The starting design was an 86-residue minibinder, modelled against a STAS domain-containing protein from an unclassified Rhodococcus.

Target sequence, possibly one domain of that protein: MRIHSHCLDRPLVESARGHLPRRGPTVLAVTGDIDRLDAADFATDLSLAVADAVRTLVVDLTRIGSVESAAGQVLVDALLDAQGRADCGGVALLLVPDEATWRHAMNLPGGPTTHFRCYATVRDAVEARAAELSAHADLDYGVGRRPGD

Starting design: SREERERRIRALRAMLRAFRFLLENLREAFERGNKERVEEQIQKMQQFIRDILREAREIGEEELMRAARELREEFRRVLERVRRSR

Co-folded model of the target and the binder:
């Protein structure tokens, strides 16, 4: 079993509006069983994904298998640290948890929804963020440009 | 191999960071009086610190072994407070 980290580098903005191609959301997906060495490698990949992401990072945990207890603790710590750094960089970290595995392997008071923006699927996370970004863009135009426009 | 040893060291450093986070959560749960959460966390943390100490001993790095022992001592002090409050 292996952890696979994939950055989905797809533009969200169609060129029909004259927009330049832009990077789509970064998706970091974890597949298979996770021991403590895998969790540390994931923490490294997560840190790199936060630094590379443009406005949106989706972390997909729906395909994880068994998680060693020590690994679960490392994953929680890494995710909380990554969220703090993402917030500082203007990146929304969106979590797609596996509820059964989370409850069993990851010891976080209040569960994932207390600490993270959670979605049932990667698609739901991407669509919700795309709508959010569109609303902000419209608001900026509606405010009449920044002061000094 | 050197590469495998470095991977194990990174994992142990990650475990040390995670344990510090759990220790902060334990102190907070204790101060809020959430007895059930405190006892659940203690059981998981007892196993986790044993795993940390075993890995530190196997790696043989003095700096990491020292850090692991310091965390164990901090944990023991919290356990004493919890025991006295029962």
């Amino acid at each position: 079993m292996r952890i696979h980290s994939h950055c989905l580098d797809r533009p969200l903005v169609e060129s029909a509006r004259g927009h330049l191609p832009r990077r789509g959301p970064t998706v970091l997906a974890v597949t298979g069983d996770i021991d403590r060495l895998d969790a540390a490698d994931f923490a490294t990949d997560l840190s790199l994904a936060v630094a590379d992401a443009v406005r949106t990072l989706v972390v997909d945990l729906t395909r994880i298998g068994s998680v060693e207890s020590a690994a679960g603790q490392v994953l929680v710590d890494a995710l909380l640290d990554a969220q703090g750094r993402a917030d500082c960089g203007g990146v929304a970290l969106l979590l797609v948890p596996d509820e059964a595995t989370w409850r069993h392997a990851m010891n976080l008071p209040g569960g994932p929804t207390t600490h993270f923006r959670c979605y049932a699927t990667v698609r739901d996370a991407v669509e919700a963020r795309a709508a959010e970004l569109s609303a902000h863009a419209d608001l900026d135009y509606g405010v009449g440009r920044r002061p000094g426009d | 191999s050197r590469e495998e040893r470095e991977r194990r060291i990174r994992a142990l450093r990650a475990m040390l960071r995670a344990f510090r986070f759990l220790l902060e959560n334990l102190r907070e749960a204790f101060e809020r009086g959430n007895k059930e959460r405190v006892e659940e966390q203690i059981q998981k943390m007892q196993q986790f610190i044993r795993d940390i100490l075993r890995e530190a001993r196997e790696i043989g790095e003095e700096e990491l072994m020292r850090a692991a022992r310091e965390l164990r001592e901090e944990f023991r002090r919290v356990l004493e407070r919890v025991r006295r409050s029962r």

Structures and outcomes alike were computed, so experiments might show different effects on binding.

Two binder helices formed the interface. On the first, Arg7 and Ala11 rested against target Leu37, while Arg7 formed salt bridges with target Asp38 and Asp41, and Arg10 with Asp41. Binder Ala14, Ala18, Phe21 and Leu22 followed the target helix bearing Gln73, Val74, Asp77 and Leu80. On the second binder helix, Phe48 met target Ala70 and Gln73, Arg37 and Lys44 reached the target loop holding Asn107 and Pro109, and Glu55 paired with target Arg36. Each mutant was compared with the working design, the best one so far.

## Mutant 1

With p.Phe21Trp, predicted binding was weaker. On the first binder helix, Phe21 had rested on target Leu80, and tryptophan also reached Val76 and Leu108. The broader contact did not explain the loss, though the rigid double ring may have fitted awkwardly. Phe21 stayed.

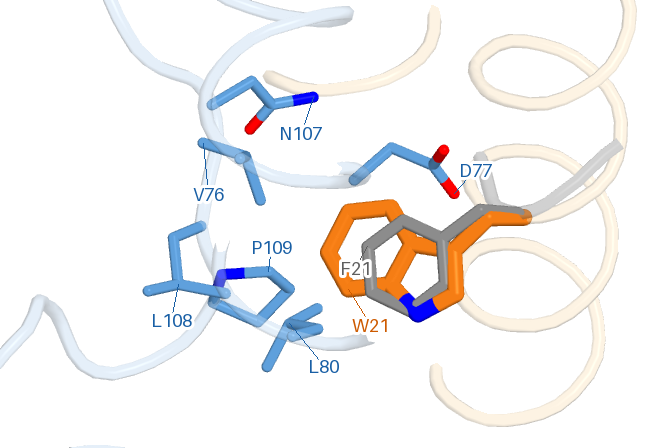
Binder p.Phe21Trp near target Val76, Leu80 and Leu108, with the old side chain gray, the new one orange and target residues blue. Only one of the repeated predictions is pictured each time, with dashes for its possible hydrogen bonds; the discussion ignores those that don't recur across predictions.

## Mutant 2

The substitution p.Glu55Pro made predicted binding much weaker. Glu55 had formed a salt bridge with target Arg36, and the mutant could not be placed reliably. Proline lacks the backbone hydrogen that helices use for hydrogen bonding, so it probably distorted the second helix. It was discarded.

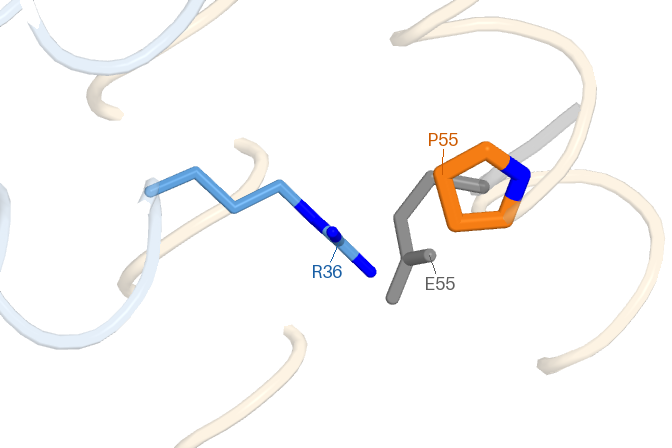
Binder p.Glu55Pro near target Arg36, overlaid on the earlier pose.

## Mutant 3

Predicted binding was stronger with p.Arg8His. Early in the first helix, Arg8 had held a positive charge close to target Arg36. Histidine, shorter and mostly neutral, settled against target Leu37, plausibly trading repulsion for useful packing. His8 entered the working design.

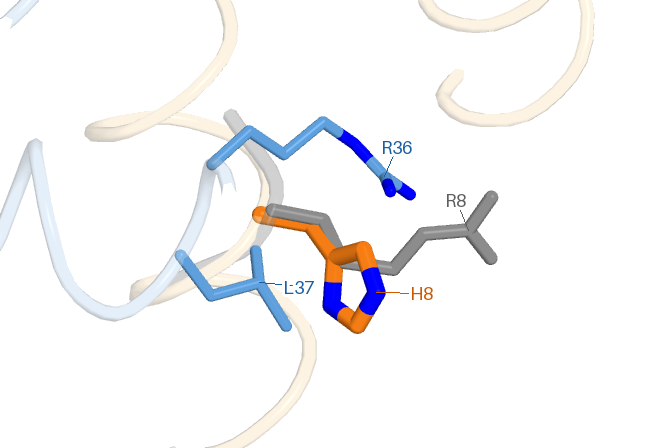
Binder p.Arg8His near target Arg36 and Leu37.

## Mutant 4

Combining p.Arg10Tyr + p.Leu22Phe + p.Glu55Arg gave much weaker predicted binding. Binder Arg10 and Glu55 had paired with target Asp41 and Arg36 respectively, and Leu22 had touched target Gln73. No dependable pose emerged. Lost charge pairing, a larger side chain at 22 or repulsion between arginines could each have contributed. None of the substitutions was kept.

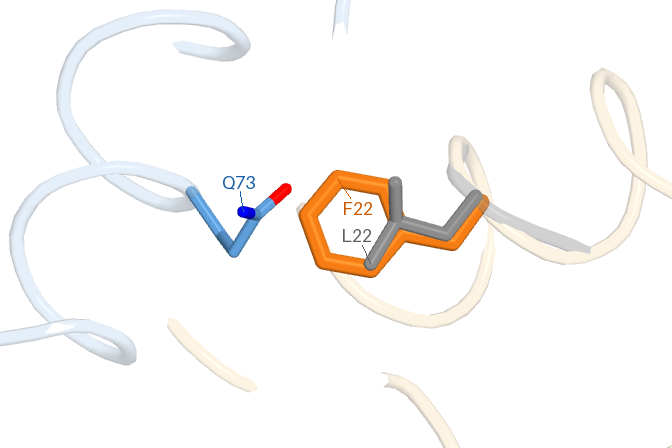
Binder p.Leu22Phe near target Gln73, overlaid on the earlier pose.

## Mutant 5

For p.Lys44Gly, predicted binding came out stronger. Lys44, on the second helix, had leaned on target Asn107, whereas glycine made no persistent contact. The contacts did not explain the gain; perhaps the long, charged side chain had hindered the approach to the loop. Gly44 was carried forward.

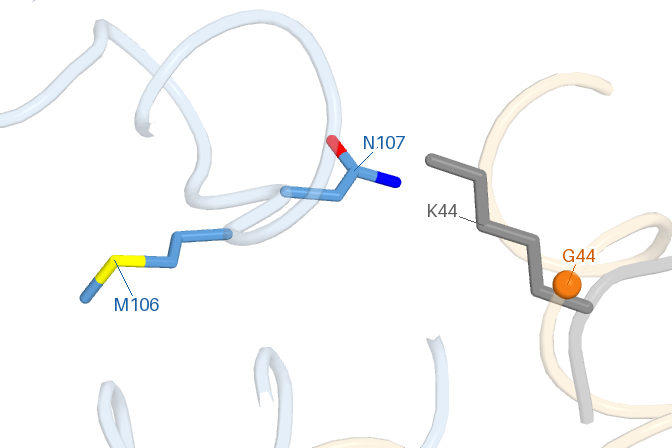
Binder p.Lys44Gly near target Met106 and Asn107.

## Mutant 6

Introducing p.Ala11Asp left predicted binding much weaker. Ala11 had held the first helix against target Leu37, and the mutant's position was uncertain. This close, nonpolar contact probably had little room for a larger side chain, and burying a charge would add a further cost. Alanine was retained.

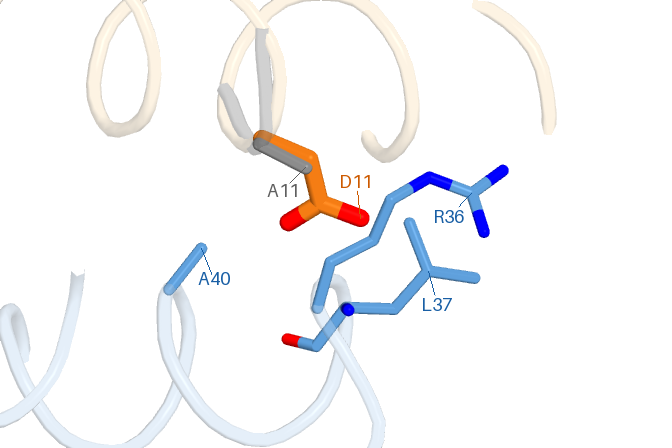
Binder p.Ala11Asp near target Arg36, Leu37 and Ala40, overlaid on the earlier pose.

## Mutant 7

Predicted binding was much weaker for p.His8Tyr + p.Ala18Arg + p.Arg37Trp. Binder His8 had touched target Leu37, Ala18 had nestled among target Gln73, Val74 and Asp77, and Arg37 had hydrogen-bonded to target Asn107 while lying against Pro109. No reliable placement was found. Every substitution added bulk, so crowding was plausible, but none could be singled out. The set was dropped.

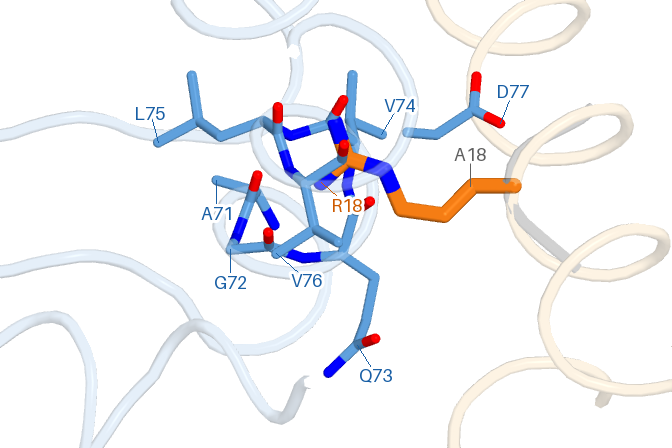
Binder p.Ala18Arg near target Gln73, Val74 and Asp77, overlaid on the earlier pose.

## Mutant 8

With p.Arg37Ala, predicted binding was essentially unchanged. Shortening this second-helix side chain removed its hydrogen bond to target Asn107 and its contact with Pro109. These apparently added little, perhaps because water competes well for polar groups at the edge of an interface. The working design kept Arg37.

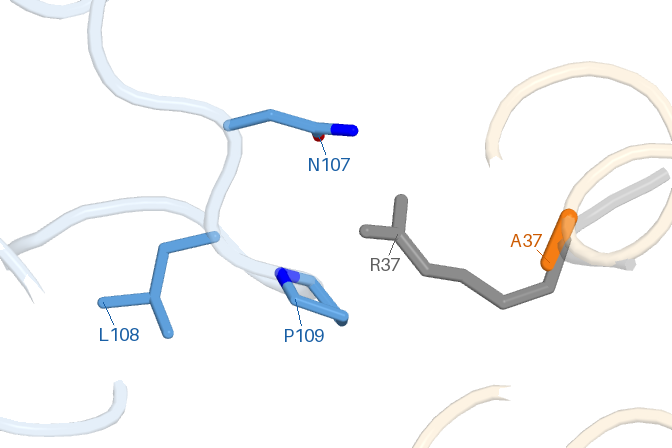
Binder p.Arg37Ala near target Asn107, Leu108 and Pro109.

## Mutant 9

Weaker predicted binding followed p.Phe48Leu. Like phenylalanine, leucine reached from the second helix to target Ala70 and Gln73, but binder Ala18 lost its contact with target Asp77. The aromatic ring may therefore have helped seat both helices. Phe48 remained.

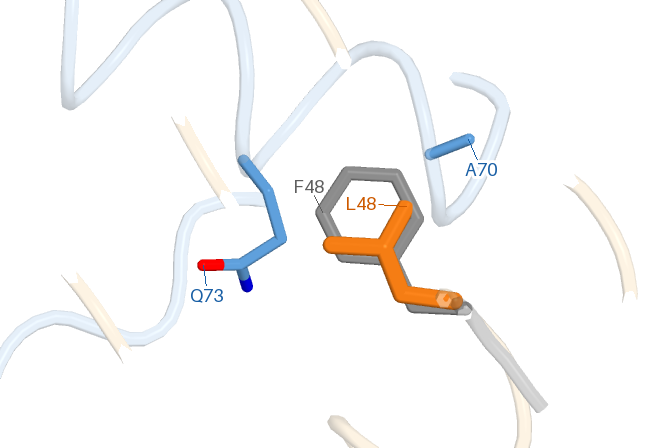
Binder p.Phe48Leu near target Ala70 and Gln73.

## Mutant 10

The substitution p.Glu40Gln left predicted binding about the same. Glu40, on the second helix, had only grazed target Asn107, and glutamine made no lasting contact. Charge seemed to matter little at this peripheral position, and the substitution was not adopted.

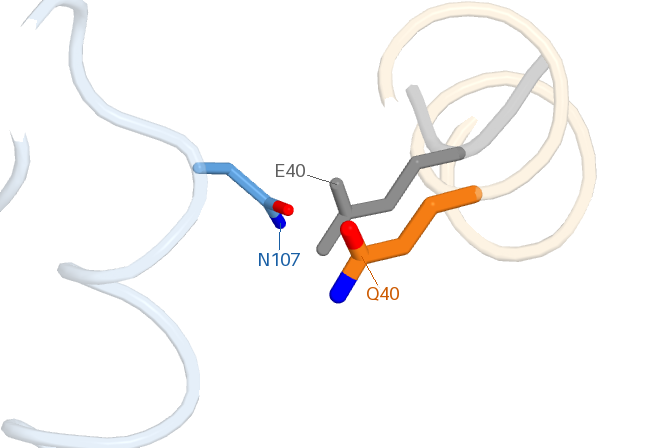
Binder p.Glu40Gln near target Asn107.

## Mutant 11

Predicted binding became weaker with p.Leu22Asn. Leu22 had pressed against target Gln73 from the first helix, and asparagine hydrogen-bonded to it instead. That bond apparently did not repay the loss of nonpolar packing, and asparagine also suits helices less well. Leucine stayed.

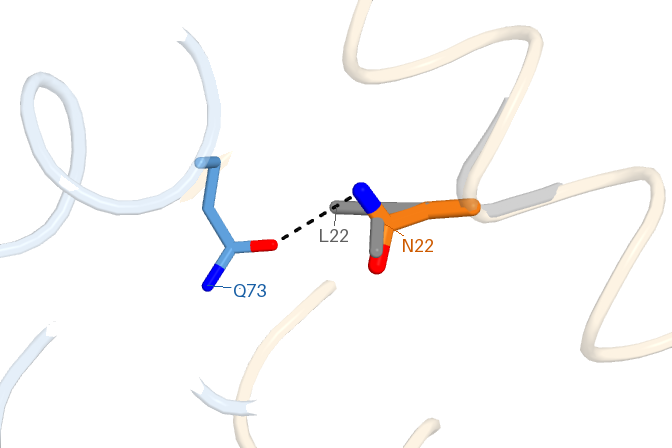
Binder p.Leu22Asn near target Gln73.

## Mutant 12

For p.Asn25Asp, predicted binding was much weaker. Asn25, on the first helix, had made no regular target contact, and aspartate merely brushed target Pro109. So faint a contact did not explain the loss, although a charge shielded from water might have been costly. Asn25 was retained.

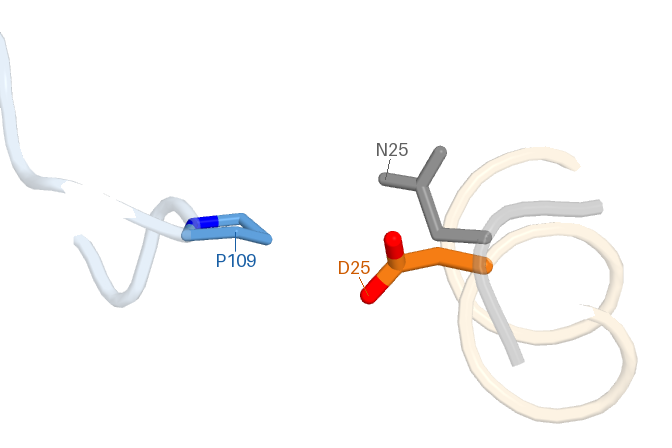
Binder p.Asn25Asp near target Pro109.

## Mutant 13

The p.Ala11Tyr mutant showed much weaker predicted binding. Where alanine had fitted against target Leu37, tyrosine left the complex without a trustworthy pose. Since a charged and an aromatic replacement had both fared badly, limited space was the simplest shared explanation. Ala11 stayed.

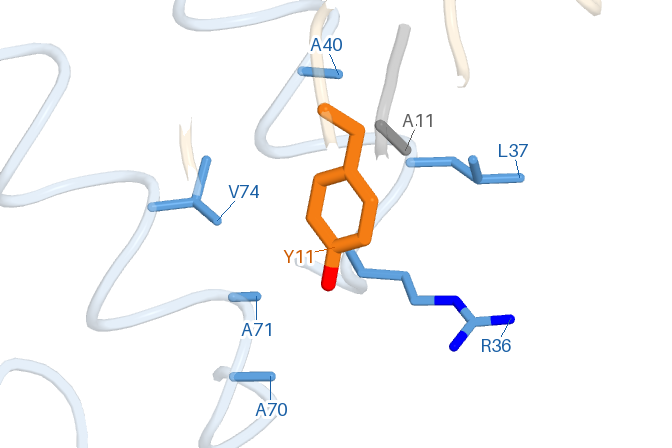
Binder p.Ala11Tyr near target Leu37, Ala40 and Val74.

## Mutant 14

Predicted binding turned much weaker with p.Ala18Leu. Ala18 had tucked the first helix against target Gln73, Val74 and Asp77, and the mutant could not be positioned with confidence. Even a nonpolar, helix-friendly replacement seemed too large, consistent with the arginine included here in mutant 7. Alanine was kept.

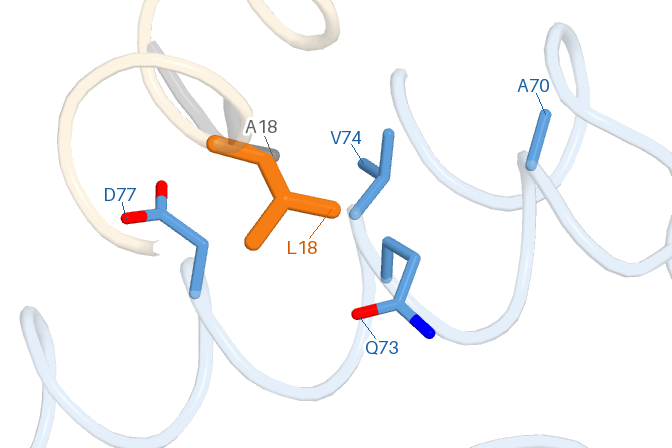
Binder p.Ala18Leu near target Gln73, Val74 and Asp77, overlaid on the earlier pose.

## Mutant 15

Together, p.Phe21Arg + p.Arg37Ala + p.Glu40Gln made predicted binding stronger. Binder Arg21 kept phenylalanine's contact with target Leu80 and added packing and a salt bridge with target Asp77, chemistry suited to a flexible carbon chain with a charged tip. Binder Ala37 and Gln40 gave up their predecessors' contacts with the target loop. Each of those had changed little alone, which suggested a role for Arg21, but it was never tested separately. All three joined the working design.

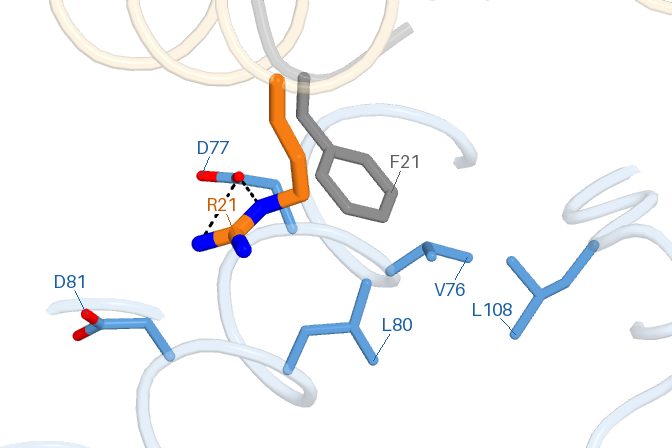
Binder p.Phe21Arg near target Asp77, Leu80 and Asp81.

## Mutant 16

Predicted binding hardly moved with p.Glu55Ala. Glutamate had lain against target Arg36 and formed a salt bridge with it, while alanine scarcely reached it. The bridge thus seemed dispensable, supporting helix distortion as the explanation for mutant 2. The working design kept Glu55.

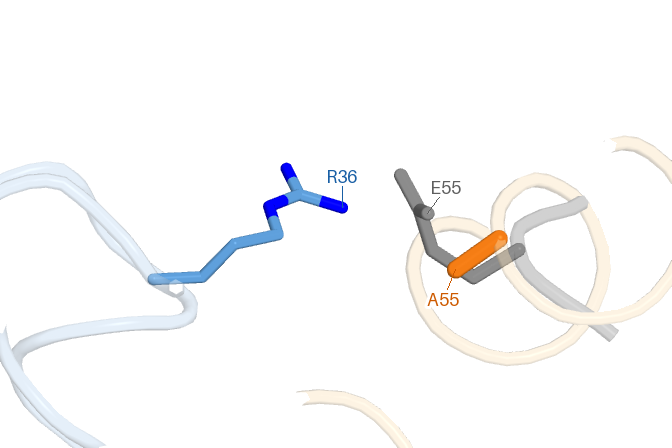
Binder p.Glu55Ala near target Arg36.

## Mutant 17

With p.Arg7His + p.Arg17Pro + p.Arg21Glu, predicted binding was much weaker. These first-helix arginines had all paired with target aspartates: Arg7 with Asp38 and Asp41, Arg17 with Asp77 and Asp81, and Arg21 with Asp77. The mutant had no convincing pose. Lost salt bridges, a proline within the helix and a glutamate facing an acidic surface were all possible causes. The arginines stayed.

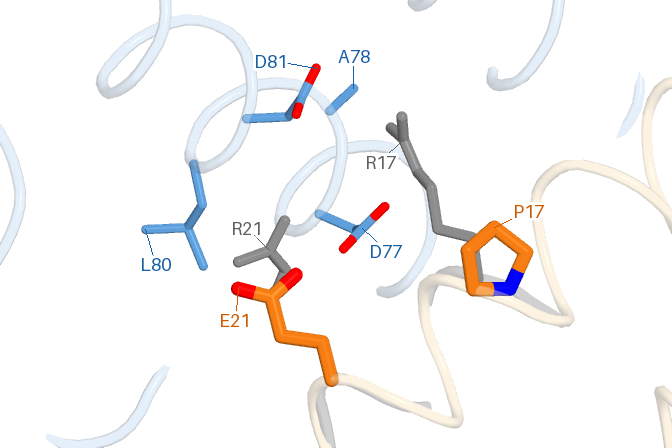
Binder p.Arg21Glu + p.Arg17Pro near target Asp77, Leu80 and Asp81, overlaid on the earlier pose.

## Mutant 18

The substitution p.Gln41Leu produced stronger predicted binding. Gln41, on the second helix, had only skimmed target Pro109. Leucine lay against that ring and made a backbone hydrogen bond with target Asn107, while binder Ala37 and Gln40 also came into contact with Pro109. A nonpolar side chain probably let the helix settle closer to the loop. Leu41 was kept.

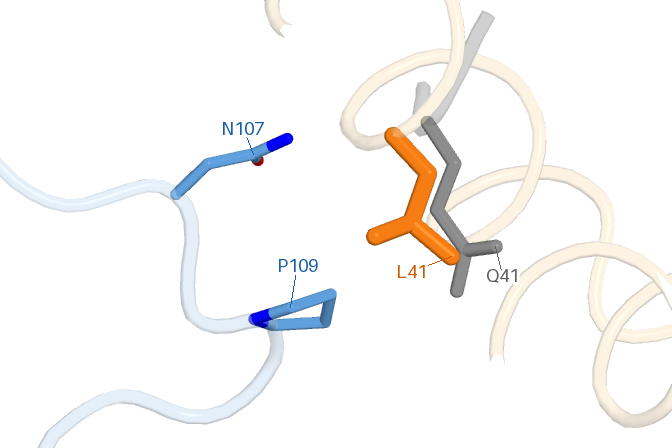
Binder p.Gln41Leu near target Asn107 and Pro109.

## The resulting design

The best design overall carried p.Arg8His + p.Phe21Arg + p.Arg37Ala + p.Glu40Gln + p.Gln41Leu + p.Lys44Gly. Its predicted binding was much stronger than that of the starting design, and its interface was modelled with confidence.

Final sequence: SREERERHIRALRAMLRAFRRLLENLREAFERGNKEAVEQLIQGMQQFIRDILREAREIGEEELMRAARELREEFRRVLERVRRSR

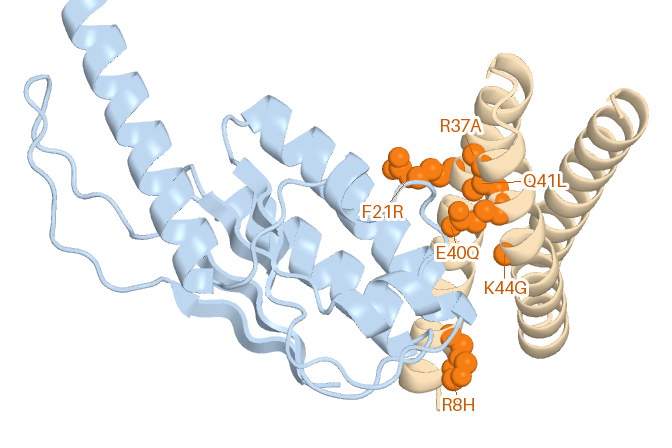
The whole final complex, with the target pale blue, the binder pale orange and side chains that differ from the start shown as orange spheres.

## What the predictions favored

The predictions favored a first helix lying close to the target, with small side chains at binder positions 11 and 18, against target Leu37 and Asp77. Binder Ala14 and Met15 also met target Val74, though neither was varied. Arginines at binder positions 7 and 21 paired with the target's acidic patches, at Asp38 and Asp41 and at Asp77, but their individual contributions were not isolated. Near target Arg36, histidine was preferred to arginine at binder position 8.

Elsewhere, the predictions favored leucine over asparagine at binder position 22, phenylalanine at 48 against target Ala70 and Gln73, and leucine at 41 against target Pro109, with glycine preferred to lysine at 44. The original polar contacts of binder positions 37, 40 and 55 seemed optional.

The predictions argued against larger side chains at binder positions 11 and 18, tryptophan at 21, aspartate at 25 and proline within an interface helix. Overall, they favored a close fit, nonpolar packing at the target loop and positive charge directed toward the target's aspartates and away from its Arg36.